Side-chain substitutions in a minibinder against ribonuclease M5

The starting design was a 63-residue minibinder whose three helices lay against a mostly helical surface of ribonuclease M5 from Lactobacillaceae. All structures and outcomes described here were computed, and none was tested experimentally.

Target sequence: MNELPKINEMIVVEGRSDTQNLARAVIADTIETGGSAVNEDAIERAKLAAKTRGIIILTDPDFNGQRIRHMVTEAVPTAKQAYLTQAEARATKDNPHKSLGVEHATPDTLRNALANVITPVHAIGITSDIDRSFLLDLGLLSGPEARVKRAFVGEQLHIGYANGKQLLKRLQAFGIRRAQVEDVLKGKY

Starting binder sequence: SPSPFEKWATRKIAELKRALKNGDFDDEDDDTEETLKAFLAHVQKYLDMEKKDPEKFRKALMQ

A model of the two together, with the target as the first chain:
């Protein structure tokens, strides 16, 4: 590899270790949200970047990372989403007890996640064909079976895990169609 | 080659076992030790079902 690919969008990450590891994979500027809480300064920088360069959110595929993603997405609905599966974020053999994190992903894994970024639908007026009734009919909203389905569907569609409360809005926001959800559940890939 | 569900389920089971071993729980998201154990059991149940009885699996989860 002679040159690192350049990413025009600013990448929202959890902290400095993520920024340092990303530098092994791409040329990009980052916004660091800080520890377990997203500070107001990071949110304002994300809003500004969204108006100019755009932003990509790339956080750990764990519950804290999903919380940060939710908070930033609420502030910047147009944010593009880069997603690591928990297997892709697994620590190397040299650190087997540490299982998750952008800071531990290989450069190829990071580049792949950024290549699979999910671009939200930007146009006002694009209507979703997904409603709550559809999700209920597929068994995605209640019961112990629903959690398995939601986790599977979300990871296959690269929108990550969404609980039943969040799922409808996330599918609509990313322009996911009914057919895509159905294809995942049918095993079509 | 393994199905998309088998690939996902194998990976998720390893992830859940690791979370349970490391105590990676989040009460705000209702991911307690008990709920993660239940989730692990359900993922394992459907993975076993897909392997042993694909028609039952398709009816239960993948229709």
């Amino acid at each position: 590899m002679n040159e690192l690919p350049k990413i025009n969008e600013m990448i929202v990450v959890e902290g400095r270790s993520d920024t340092q590891n990303l530098a092994r994979a791409v040329i990009a500027d980052t916004i660091e949200t800080g520890g377990s809480a997203v500070n107001e300064d990071a949110i304002e920088r994300a809003k500004l970047a969204a108006k100019t360069r755009g932003i990509i959110i790339l956080t750990d595929p764990d519950f804290n990372g999903q919380r940060i993603r939710h908070m930033v997405t609420e502030a910047v609905p147009t944010a593009k989403q880069a997603y690591l599966t928990q297997a892709e974020a697994r620590a190397t053999k040299d650190n087997p007890h540490k299982s998750l994190g952008v800071e531990h992903a290989t450069p190829d894994t990071l580049r792949n996640a950024l290549a699979n970024v999910i671009t939200p639908v930007h146009a006002i007026g694009i209507t979703s064909d997904i409603d709550r009734s559809f999700l209920l009919d597929l068994g995605l909203l209640s019961g112990p079976e629903a959690r398995v389905k939601r986790a599977f569907v979300g990871e296959q569609l690269h929108i990550g895990y969404a609980n039943g409360k969040q799922l409808l809005k996330r599918l609509q926001a990313f322009g996911i169609r009914r057919a895509q959800v159905e294809d995942v559940l049918k095993g079509k890939y | 080659s393994p199905s998309p569900f088998e690939k996902w389920a194998t990976r998720k089971i390893a992830e859940l076992k690791r979370a349970l071993k490391n105590g990676d729980f989040d009460d705000e998201d209702d991911d307690t030790e008990e709920t993660l154990k239940a989730f692990l059991a359900h993922v394992q149940k459907y993975l076993d079902m897909e392997k042993k009885d694909p028609e039952k699996f398709r009816k239960a989860l993948m229709q």

In binder helix 1, Phe5 and Trp8 covered the target's Val148 and Phe152, while Arg11 and Lys12 paired with its Glu155. Helix 2 laid Phe39, His42, Val43 and Tyr46 along the target stretch from Pro144 to Val148. In helix 3, Leu61 met the target's Lys149, and Met62 its Leu185 and Lys186. Each mutant was compared with the parent, meaning the best design up to that point.

The E15Q mutant showed a loss of predicted binding relative to the parent. Binder Glu15, in helix 1, had no consistent partner on the target, and the mutant could not be placed reliably, so the contacts did not explain the loss.

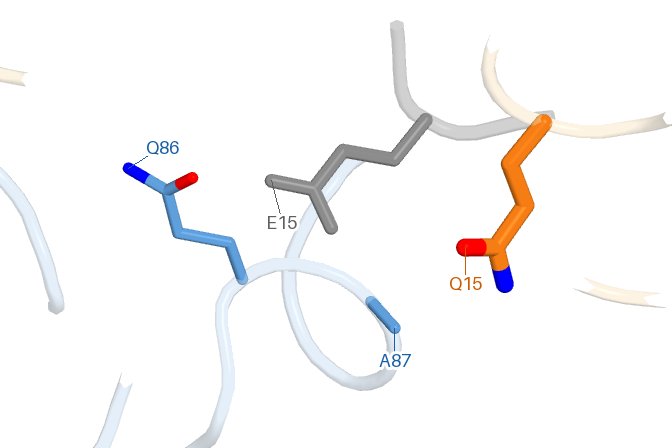
E15Q near target Gln86 and Ala87, with the old side chain in gray, the new one in orange and target residues in blue. Throughout, dashed lines are the polar contacts of just the one model drawn; some don't hold up in repeat predictions, and the text doesn't count them.

Y46R was predicted to reduce affinity. The binder's Tyr46 had rested against target Glu145 and Val148, and with arginine no dependable binding mode emerged. Arginine could in principle pair with the glutamate, but it probably made a poor replacement for a ring covering the valine.

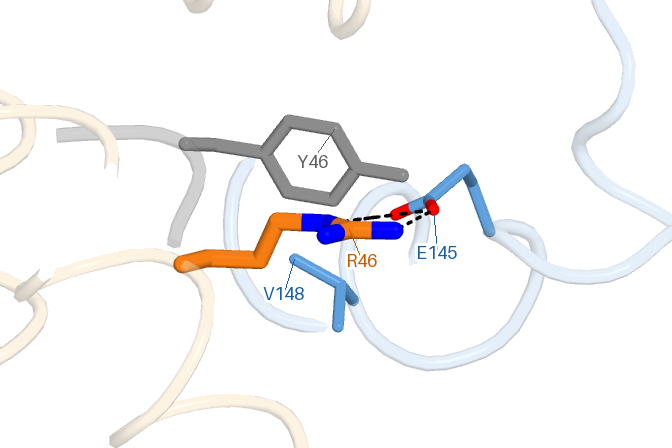
Y46R beside target Glu145 and Val148.

For W8Y+R11V, modelled affinity worsened. Binder Trp8 had spanned target Val148, Ala151 and Phe152 and hydrogen-bonded to Glu155, which was also the salt-bridge partner of binder Arg11. The mutant's placement was uncertain, and the effect of shrinking the ring could not be separated from that of removing the charge.

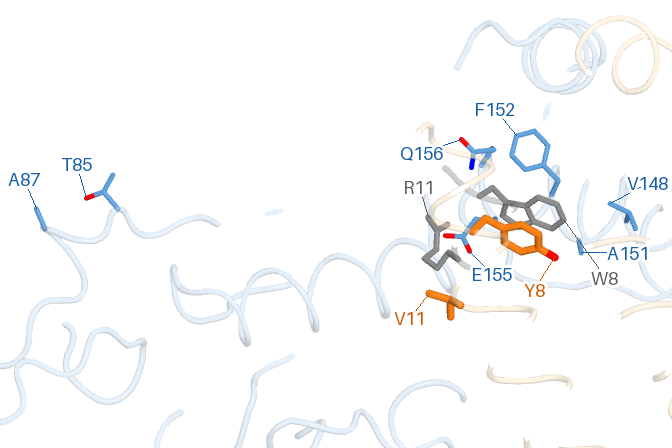
W8Y+R11V with target residues including Val148, Ala151, Phe152 and Glu155.

With E15N, the modelled complex seemed about as tightly bound as before, and the parent was kept. Like the glutamate, binder Asn15 had no lasting target contact, although binder Arg11 lost its salt bridge to target Glu155. Since asparagine also removed the charge, charge alone was unlikely to explain the E15Q result.

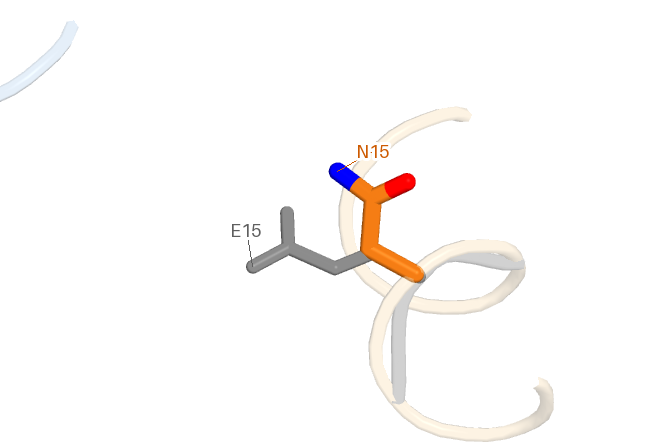
E15N, with the old binder overlaid on the new pose and no target residue near enough to draw.

F39Y gave a far tighter predicted binder, which became the parent. Binder Tyr39 lay against target Arg147 and Val148, just as the phenylalanine had. The differences appeared farther along helix 2, all involving target Glu145: His42 now touched it, Lys45 formed a salt bridge with it and Tyr46 hydrogen-bonded to it. The added hydroxyl may have suited the partly polar surroundings and helped the helix settle, though it had no identified partner of its own.

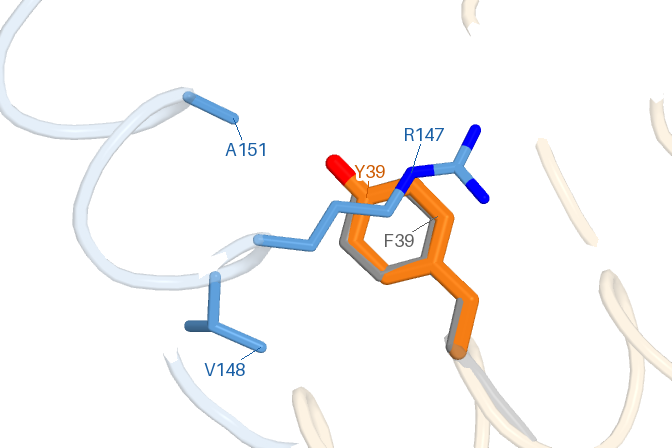
F39Y beside target Arg147, Val148 and Ala151, with the old binder overlaid on the new pose.

Given E28I+M62K, the binder was expected to bind far worse. In the parent, loop residue Glu28 paired with target Arg147 and touched Tyr161, while binder Met62 leaned on target Leu185 and Lys186. No convincing complex was found for the mutant. Losing the salt bridge, bringing a positive charge near Lys186, or both could have been responsible.

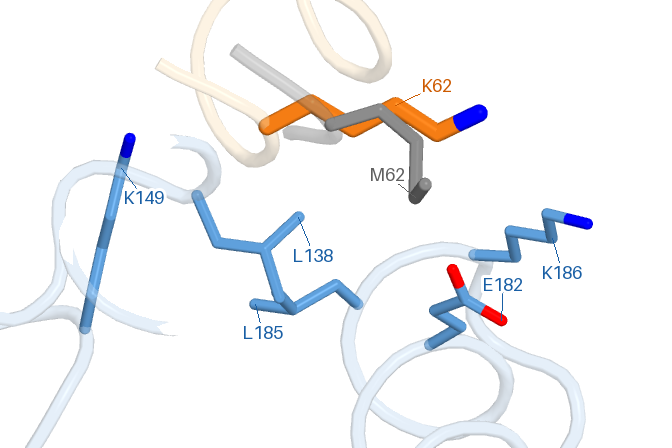
M62K among target Leu138, Lys149, Glu182, Leu185 and Lys186.

For L61Y, the result was a large loss of predicted binding. Binder Leu61 had fitted against target Lys149 and Leu185, with a backbone hydrogen bond to the lysine. The mutant had no well-defined position on the target, perhaps because a broad, rigid ring did not fit where the leucine had.

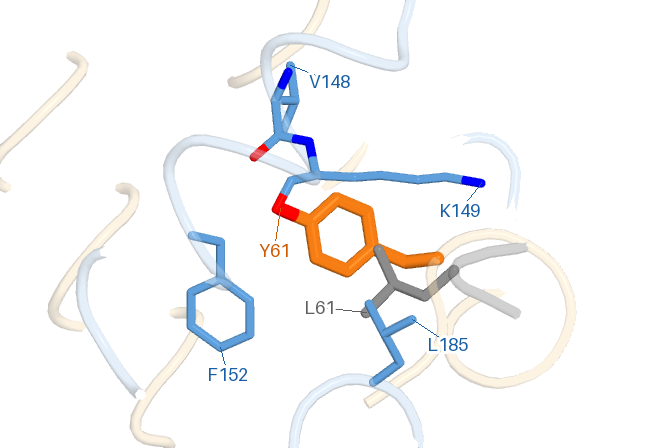
L61Y overlaid on the earlier pose, near target Val148, Lys149, Phe152 and Leu185.

W8F was predicted to enhance affinity and was carried forward. Binder Phe8 kept the contacts with target Ala151 and Phe152 but gave up those with Val148 and Glu155, and binder Pro4 now reached Phe152 as well. The smaller ring may have let helix 1 sit more snugly on this nonpolar patch.

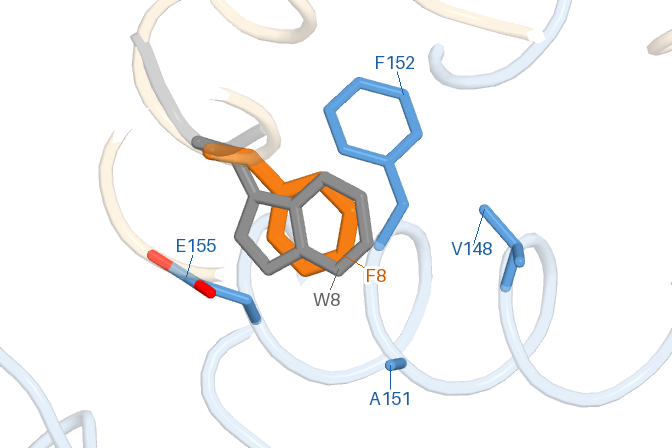
W8F by target Val148, Ala151, Phe152 and Glu155, with the old binder overlaid on the new pose.

After D26Q, computed affinity was roughly maintained, and the parent stayed. Binder Asp26 lay in a loop without a regular target partner, and glutamine only grazed target Phe63, consistent with a peripheral position.

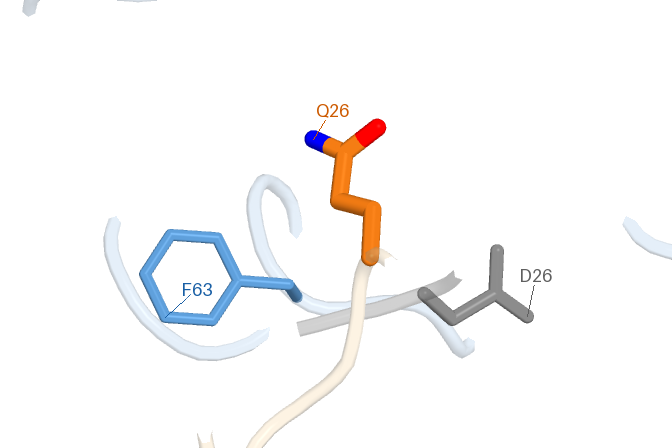
D26Q near target Phe63, with the old binder overlaid on the new pose.

With Y39F+R58E, the modelled complex seemed far more loosely bound. Binder Phe39 still met target Arg147 and Val148, but Glu58 lost the arginine's hydrogen bond to the backbone of target Leu185 and its contact with Lys186. Binder Asp29 also stopped resting on target Arg147 and Tyr161. Undoing the earlier F39Y gain probably contributed, but the share of each substitution remained unknown.

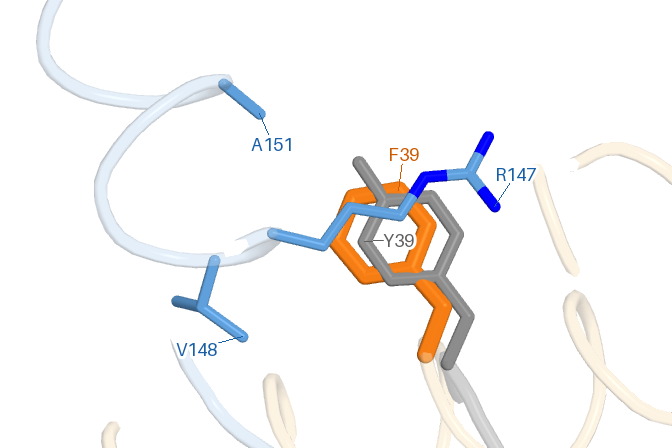
Y39F beside target Arg147, Val148 and Ala151.

L36Y+H42A produced a tighter predicted binder, and both substitutions passed into the parent. Binder Tyr36 only brushed target Arg147, where leucine had made no stable contact. Binder Ala42 stayed against target Pro144 and Glu145 but lacked the histidine's hydrogen bond to the Pro144 backbone. Binder Ala38 now touched Pro144, and new hydrogen bonds joined binder Asp29 to target Asn163 and binder Arg58 to target Tyr189, while binder Tyr46 lost its bond to Glu145. A smaller residue at 42 may have allowed a closer approach, but neither substitution was tried alone.

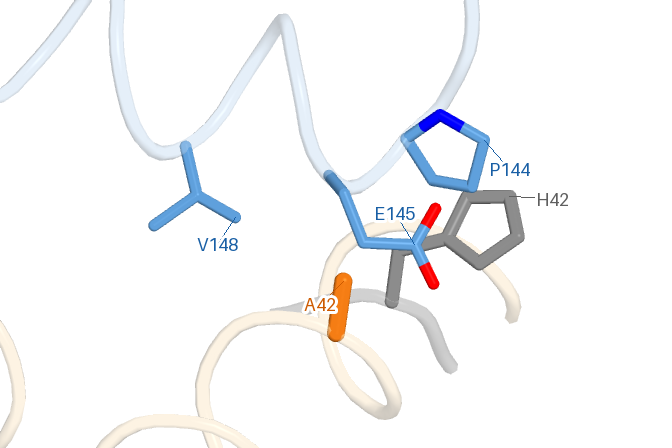
H42A beside target Pro144, Glu145 and Val148.

Given F8L, the design was expected to bind far worse. Binder Phe8 had covered target Ala151 and Phe152, and the leucine mutant could not be positioned with confidence. Nonpolar character alone was apparently insufficient, and the flat aromatic face probably mattered.

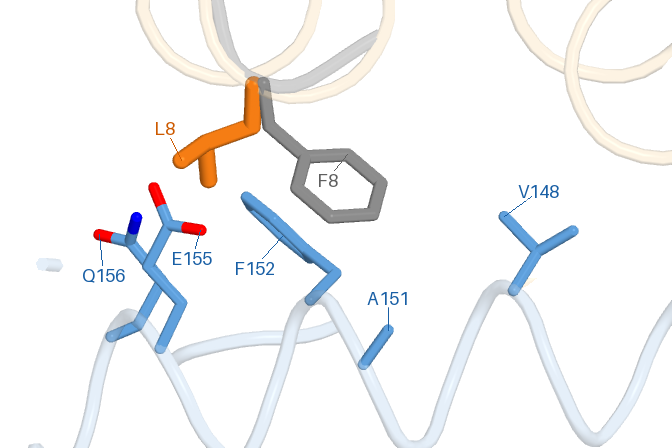
F8L overlaid on the earlier pose, near target Val148, Ala151, Phe152 and Glu155.

D29Q+A38L came out about level with the parent in predicted binding and was not kept. Binder Gln29 retained the hydrogen bond to target Asn163 but lost the aspartate's contacts with Arg147 and Tyr161, including a salt bridge. Binder Leu38 touched target Pro144 as alanine had. Either those loop contacts added little or the larger leucine compensated for them.

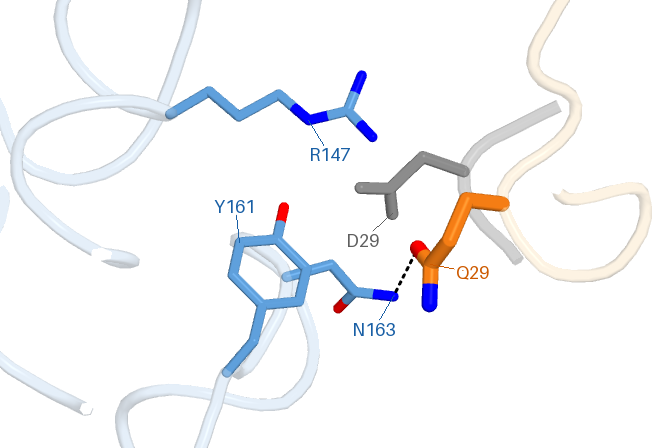
D29Q with target Arg147, Tyr161 and Asn163.

L61M was predicted to be about neutral for affinity, leaving the parent unchanged. Binder Met61 preserved the leucine's contacts and also reached target Phe152. Binder Tyr46 gained a contact with target Lys149, while binder Arg58 lost its hydrogen bond to target Tyr189. A flexible nonpolar chain seemed to fit where tyrosine had not.

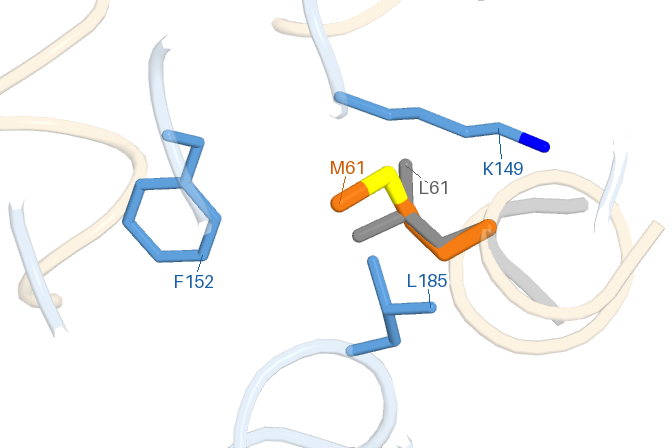
L61M among target Lys149, Phe152 and Leu185.

For Y39H, modelled affinity worsened. Binder His39 still lay against target Arg147 and Val148, though binder Met62 lost touch with target Leu138. Tyrosine, phenylalanine and histidine all had the same partners here, so those contacts did not explain the preference. The site may have favored a larger ring combined with a polar tip.

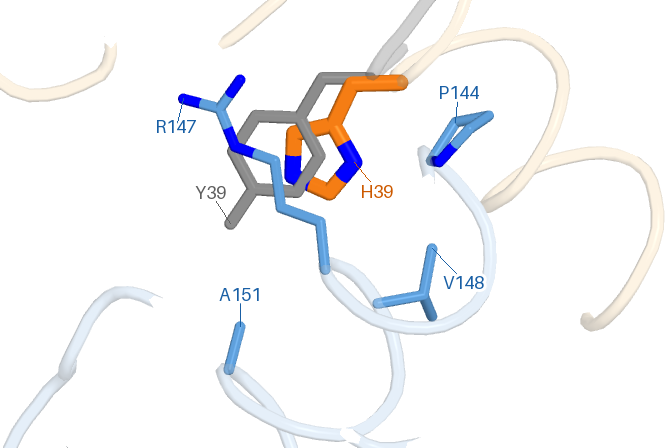
Y39H beside target Pro144, Arg147, Val148 and Ala151.

The best design overall carried W8F+L36Y+F39Y+H42A. It was predicted to bind far better than the start, and its interface was modelled with confidence.

Final binder sequence: SPSPFEKFATRKIAELKRALKNGDFDDEDDDTEETYKAYLAAVQKYLDMEKKDPEKFRKALMQ

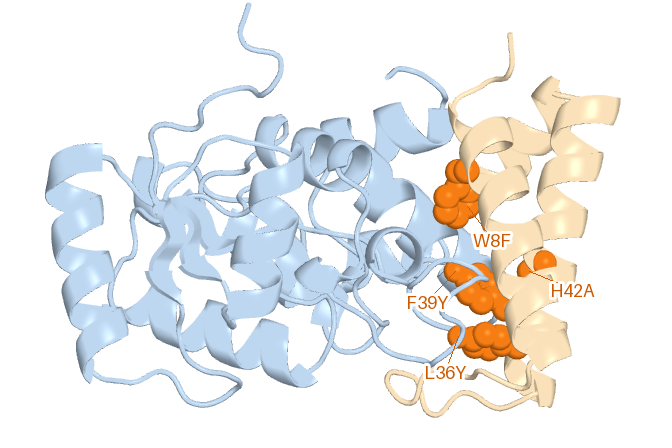
The whole final complex, with the target in pale blue, the binder in pale orange and the side chains that differ from the start as orange spheres.

The predictions favored a binder that covered the target's Val148, Ala151 and Phe152 with aromatic side chains, notably phenylalanine at binder position 8 and tyrosines at 39 and 46, alongside the unchanged Phe5 and Val43. They also favored alanine at 42, facing target Pro144, when paired with tyrosine at 36. Near target Leu185, leucine or methionine suited binder position 61, with Met62 and Arg58 retained beside it. Around this core, binder Arg11, Lys45 and the loop aspartates 29 and 31 complemented target Glu155, Glu145 and Arg147, respectively. The predictions disfavored leucine at 8, glutamine at 15, histidine or phenylalanine at 39, arginine at 46 and tyrosine at 61, as well as the paired substitutions that removed Arg11, Arg58 or Met62.